# Binding a nuclear transport factor 2 family protein

## The target and its site

The target is a nuclear transport factor 2 family protein from Actinomadura, or possibly one domain of it.

Target sequence: MTRASLVAQRHLALFNECVSNGDFSALLAEFAPDAVVKFENVPGAGTLEFRGLQAIIAAYERQPPDDQIDVTTEAFEDGESIVVPFAWRADGSKGVMRLTYADGRLAQMVVTFG

The site spans several structural elements of the target. A loop supplies Val42, Pro43, Gly44 and Ala45, and strands contribute the hydrophobic Leu48, Phe50 and Phe113. A helix carries Ala58 and Arg62, and the loop beyond it holds Gln63, Pro64 and the acidic Asp66 and Asp67. The binder is a miniprotein of 65 residues.

Starting binder sequence: MTIEELKEKLIKELKEFYGLKTTKIEFKGNTAISYEDNGVRYLPAKLFMTKEERKIAKEYLKKQQ

Modelled complex:
Amino acid sequence: MTRASLVAQRHLALFNECVSNGDFSALLAEFAPDAVVKFENVPGAGTLEFRGLQAIIAAYERQPPDDQIDVTTEAFEDGESIVVPFAWRADGSKGVMRLTYADGRLAQMVVTFG
Amino acid sequence: MTIEELKEKLIKELKEFYGLKTTKIEFKGNTAISYEDNGVRYLPAKLFMTKEERKIAKEYLKKQQ
């Protein structure tokens, strides 16, 4: 199993567990204090960006994810990032997640819809 | 909460938290329709509303049928 696949499986397992529990504390603990979360190609809205841990916490509190995800094709490294093609379990809609780690923490997460 | 309270909450959130220019909200199916000065946005309810808010909107839409 590649490093990218291990990272992707760990992240998706953590995300899916948080959805199951309704508690995102464990996922939020992964982010660096100055992390950035972006959602790209969001239907109706385009790009949404949340800079810093407080904005990220507020985003998850305001709209907690309520669906789980699966990897659709093998994750791979792209420069400093891990690219994870995925699908939502409820309806099979596709997305791509890009994870960038620094100092053992999640420094950037970009989720592209479609 | 009432449907009017939900619309008011969503208008504030879309403007203040998401940076949109929403002036009015209507619901249709699984979509929150955001009216702005320069057009209309079709916002998937799953992405912009909690489960509880979606339930409130769904019950409202059933009453209108």

All structures and effects on binding described here are presumably reasonable estimates from structure prediction, and none has been measured. Each variant carries one mutation and is compared with the reference, meaning the best design up to that point. The first reference is the starting design, which cannot be placed on the target with confidence.

## The binder's third strand, adjoining loop and helices

The first variant changes Leu43 to Ile in the binder's third strand, where no contacts can yet be assigned. The mutation is computed to be unfavorable. The complex remains uncertain, so although isoleucine moves the side-chain branch closer to the backbone, no particular clash can be blamed.

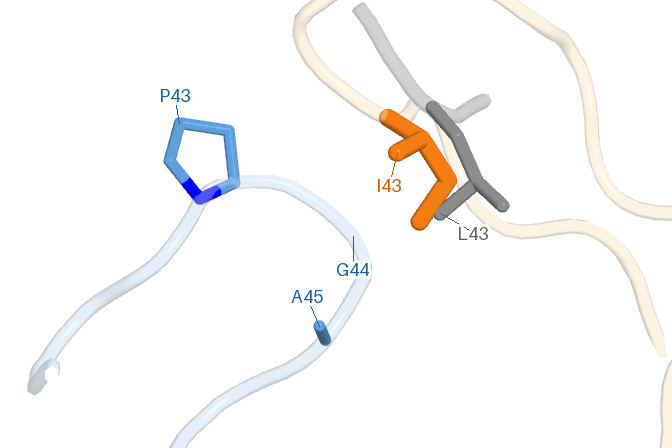
Leu43 to Ile near the target's Pro43, Gly44 and Ala45, with the old side chain in gray, the new one in orange and the target's residues in blue. The close-ups each come from a single predicted structure, whose polar contacts are dashed; only those that persist from model to model count as bonds in the text.

In the loop after that strand, the next mutation is Leu47 to Ala, and the leucine's partners are likewise unknown. Binding is predicted to be impaired, with the binder's placement still unresolved. Alanine offers much less nonpolar surface, which may leave less to bury against the target.

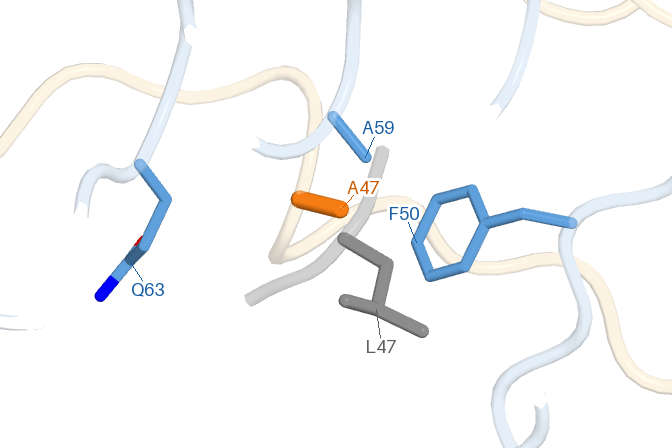
Leu47 to Ala, with the old binder laid onto the new pose and the target's Phe50, Ala59 and Gln63 drawn.

Phe17 to Gln replaces an aromatic residue of the binder's first helix, so far without defined contacts, with a polar amide. This change is computed to be unfavorable and yields no dependable complex. One possibility is that the phenyl ring provides hydrophobic packing that glutamine cannot.

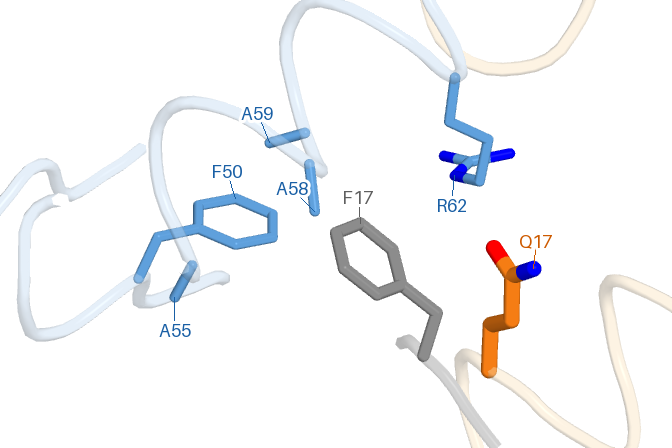
Phe17 to Gln, shown with the target's Phe50, Ala55, Ala58, Ala59 and Arg62.

Leu47 to Arg puts a long, positively charged side chain in the binder's loop, in place of a leucine whose surroundings are still undefined. The prediction is that it impairs binding. Again no clear arrangement emerges. Taken with the alanine variant, this suggests that something about leucine's size and nonpolar character is useful.

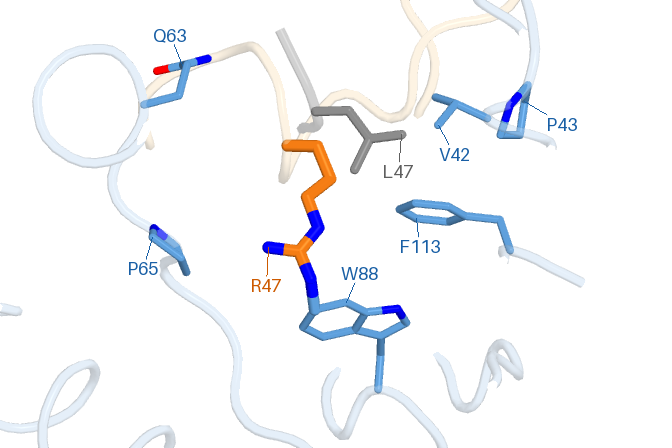
Leu47 to Arg, shown with target residues including Val42, Pro43, Trp88 and Phe113.

In the binder's second helix, Arg54 to Phe exchanges a charge for an aromatic ring. The arginine has no established partner at this stage. The exchange is computed to be unfavorable, and the binding mode stays unsettled. Losing a positive charge could matter at a site with acidic residues, though no contact here demonstrates it.

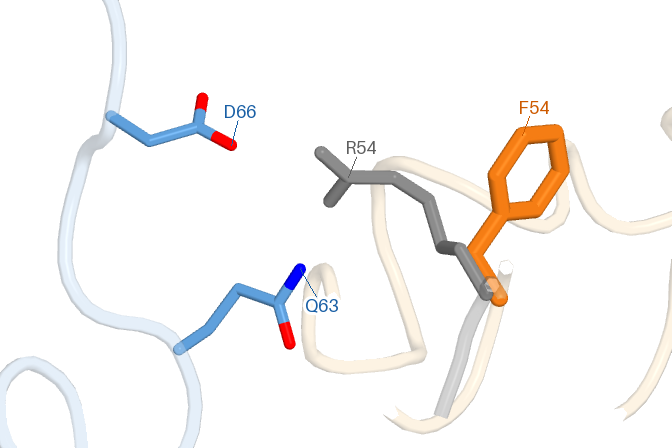
Arg54 to Phe, shown with the target's Gln63 and Asp66.

Phe48 to Thr shrinks a binder loop residue whose contacts cannot be read from the starting model. It is predicted to impair binding. The variant has no reliable position on the target either, and the small, partly polar threonine may simply be a poor substitute for a broad hydrophobic ring.

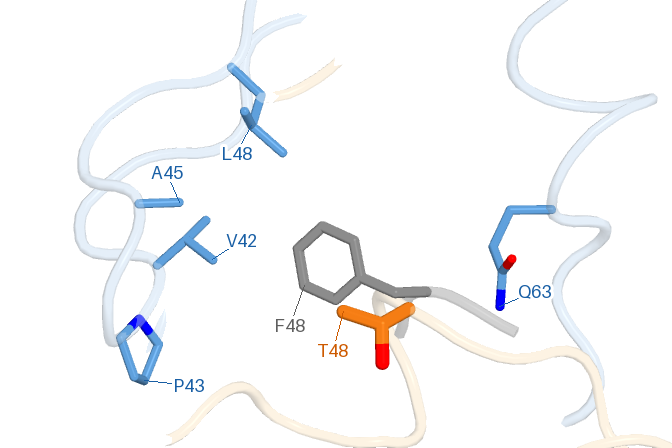
Phe48 to Thr, shown with the target's Val42, Pro43, Ala45, Leu48 and Gln63.

Further along the same loop, Thr50 to Ala removes a hydroxyl and a methyl group from another residue with no assignable contacts. The computed effect is unfavorable, and the complex is still ill defined. A threonine just before a helix often caps it with a hydrogen bond, so the cost might lie within the binder itself.

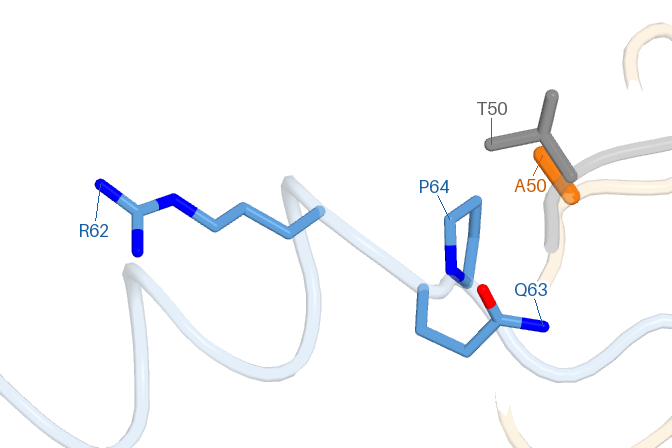
Thr50 to Ala, shown with the target's Arg62, Gln63 and Pro64.

Leu47 to Asn keeps roughly the branched outline of the leucine, whose partners remain unknown, but makes it polar. This mutation is predicted to impair binding. There is no trustworthy interface to inspect, but the result hints that a similar outline is insufficient without hydrophobic character.

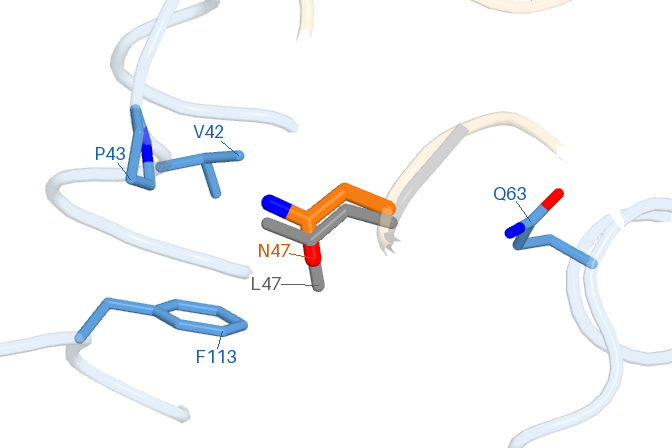
Leu47 to Asn, shown with the target's Val42, Pro43, Gln63 and Phe113.

## The loop at position 20 and the two helices

Leu20 to Phe enlarges a hydrophobic residue, also without known contacts, in the loop after the binder's first helix. The mutation is computed to be favorable, and the variant becomes the reference. The binder now adopts a well-defined position, with Phe20 resting against the target's Ala45. The larger, flatter ring plausibly covers this small nonpolar residue better and helps settle the whole interface. All later variants are built with Phe20.

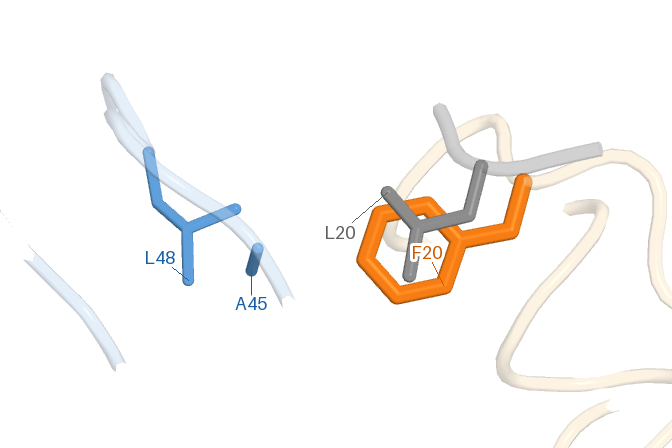
Leu20 to Phe, shown with the target's Ala45 and Leu48.

Phe17 to Tyr adds a hydroxyl to a ring that, in the new reference, lies against the target's Phe50, Ala58, Ala59 and Arg62. Binding is predicted to be impaired. The binder loses its defined placement, perhaps because this largely nonpolar patch offers the hydroxyl neither room nor a partner. Glutamine also introduces polarity here, so both results fit a preference for a purely hydrophobic ring.

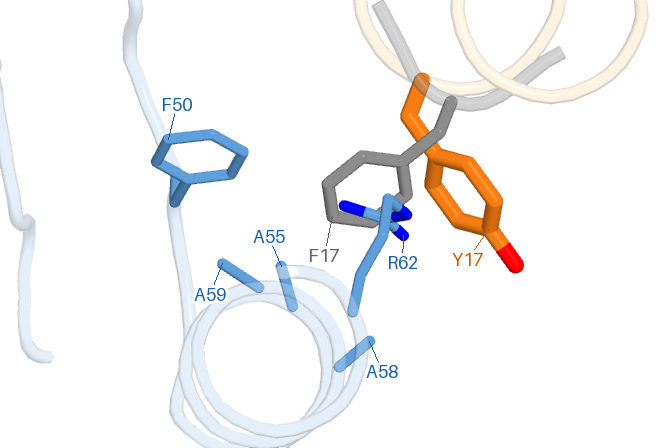
Phe17 to Tyr, shown with the target's Phe50, Ala55, Ala58, Ala59 and Arg62.

Near the end of the binder's second helix, Lys63 to Glu reverses the charge of a residue that makes no persistent contact with the target. The effect is computed to be essentially neutral, and the reference keeps its lysine. Glutamate also stays clear of the target, which probably explains why the sign of the charge matters so little.

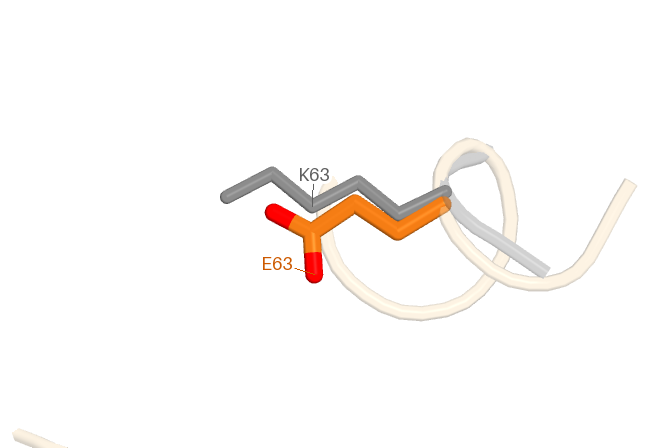
Lys63 to Glu, with no target residue near enough to be drawn.

## Opposite the target's Pro43 and Gly44

Leu47 to Pro alters a binder side chain now seen to nestle against the target's Pro43 and Phe113. This mutation is computed to be strongly unfavorable, and the model no longer settles on a complex. Proline lacks leucine's reach and also constrains the backbone. That could disturb neighboring loop residues as well as the local packing, which would account for the size of the penalty.

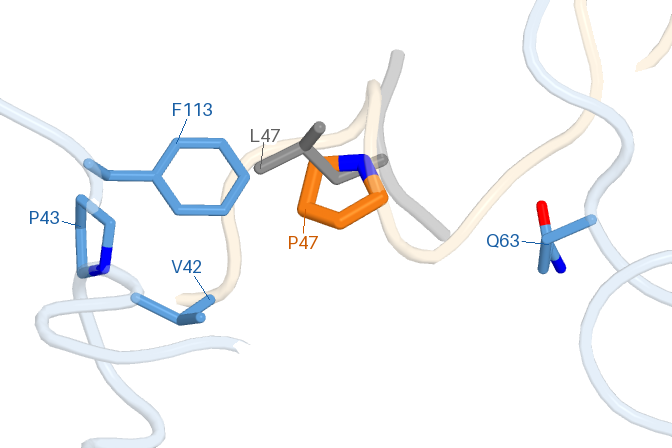
Leu47 to Pro, shown with the target's Val42, Pro43, Gln63 and Phe113.

Leu47 to Trp offers the same target residues, Pro43 and Phe113, a much larger ring system in place of the leucine. It is predicted to impair binding, though less severely than proline. The binder's position again becomes uncertain, possibly because the indole is too bulky. Since smaller, polar, charged, constrained and larger residues all fall short, the likely preference is for a medium-sized aliphatic side chain.

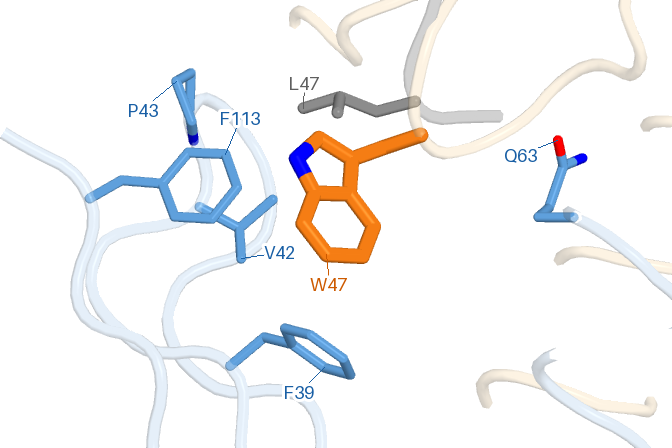
Leu47 to Trp, shown with the target's Phe39, Val42, Pro43, Gln63 and Phe113.

Arg41 to Tyr affects the binder's third strand, where the arginine forms a hydrogen bond to the backbone of the target's Gly44. A large impairment of binding is predicted, and no credible arrangement of the two proteins remains. Arginine's flexible chain ends in several hydrogen-bond donors, well suited to an exposed backbone carbonyl. The stiffer tyrosine probably cannot reproduce that geometry.

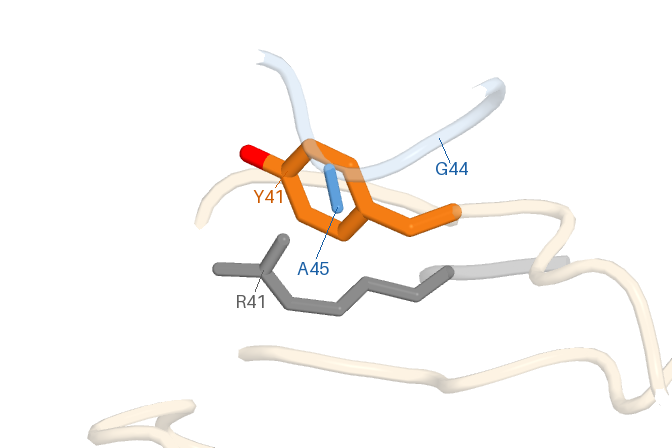
Arg41 to Tyr, shown with the target's Gly44 and Ala45.

## The binder's first helix and second strand

Glu13 to Asp shortens an acidic side chain in the binder's first helix by one methylene group. The glutamate lies against the target's Arg62 and forms a salt bridge with it. The mutation is computed to be strongly favorable, and Asp13 joins Phe20 in the reference.

Aspartate keeps both the packing and the salt bridge, while other contacts shift. The binder's Tyr18 now meets the target's Phe50, and the binder's Phe17 leaves Phe50 and Ala59. A salt bridge between the binder's Lys46 and the target's Asp67 also disappears. The shorter side chain may hold Arg62 with less flexibility and seat the helix differently, but the contacts alone do not explain so large a gain.

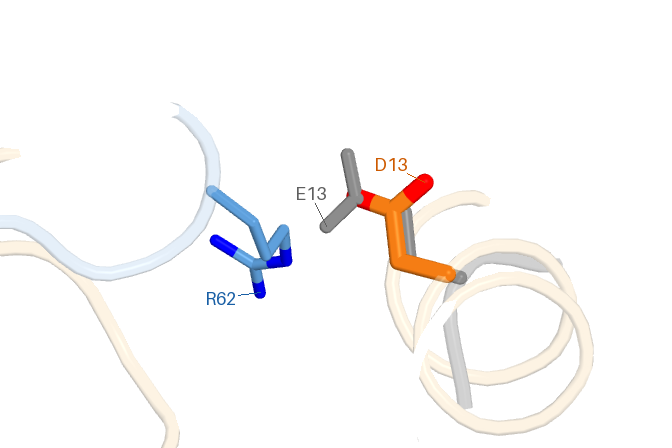
Glu13 to Asp, shown with the target's Arg62.

Ser34 to Ala removes a hydroxyl in the binder's second strand, at a position with no lasting target contact. The change is predicted to improve binding and is retained. Alanine makes no consistent contact either, so the interface does not account for the result. An indirect effect on the binder's own fold is possible.

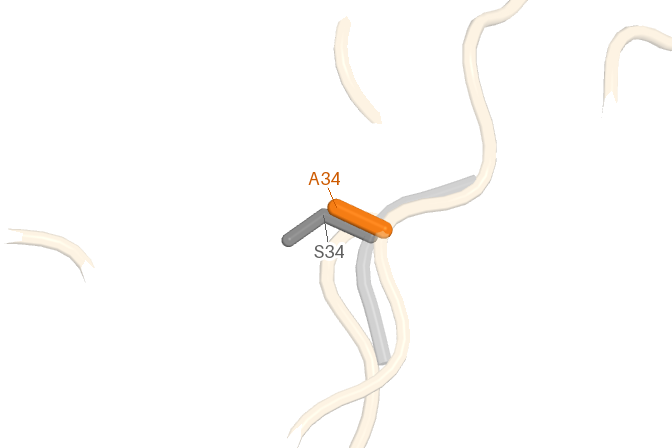
Ser34 to Ala, with no target residue within drawing range.

## The whole interface

The best design combines Leu20 to Phe, Glu13 to Asp and Ser34 to Ala. It is predicted to bind far better than the starting design, and its interface is modelled with confidence.

Final binder sequence: MTIEELKEKLIKDLKEFYGFKTTKIEFKGNTAIAYEDNGVRYLPAKLFMTKEERKIAKEYLKKQQ

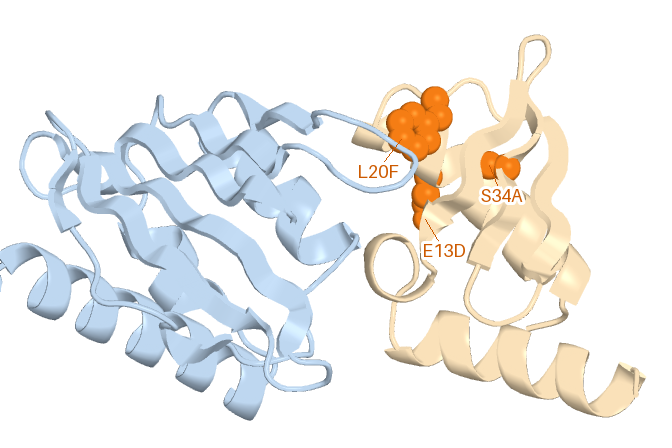
The whole final complex, with the target in pale blue, the binder in pale orange and the side chains that differ from the start as orange spheres.

The predictions favor a binder that covers the target's nonpolar patches with closely fitted side chains. The binder's Phe20 covers the target's Ala45 and Leu48, Tyr18 meets Leu48 and Phe50, and Phe17 lies on Ala58 and Arg62. From the binder's loop, Leu47 fits against the target's Pro43 and Phe113, while Phe48 touches Val42, Ala45 and Leu48. The binder's Leu43 and Pro44 add packing on the target's Gly44 and Pro43, respectively. Of the residues compared, phenylalanine is preferred at binder positions 17, 20 and 48, and leucine at 43 and 47.

The favored polar contacts center on the target's Arg62, which forms salt bridges with the binder's Asp13 and Glu53. The shorter acid is preferred at position 13. The binder's Lys9 brings a like charge close to Arg62, a possible liability that remains untested. The binder's Arg41 bonds to the backbone of the target's Gly44, and its Arg54 pairs with Asp66, which Lys51 also touches. Backbone hydrogen bonds join the binder's Lys46 and Met49 to the target's Gln63, and its Phe48 to Arg62. Away from the interface, alanine is preferred to serine at binder position 34, while lysine and glutamate serve about equally at 63.

The predictions argue against adding polarity at binder positions 17, 47 or 48, replacing Arg41 or Arg54 with an aromatic ring, and trimming Thr50 to alanine. Position 47 also appears to resist both shrinking and enlargement. The changes most worth avoiding are proline at 47 and tyrosine at 41, which are computed to cost the most.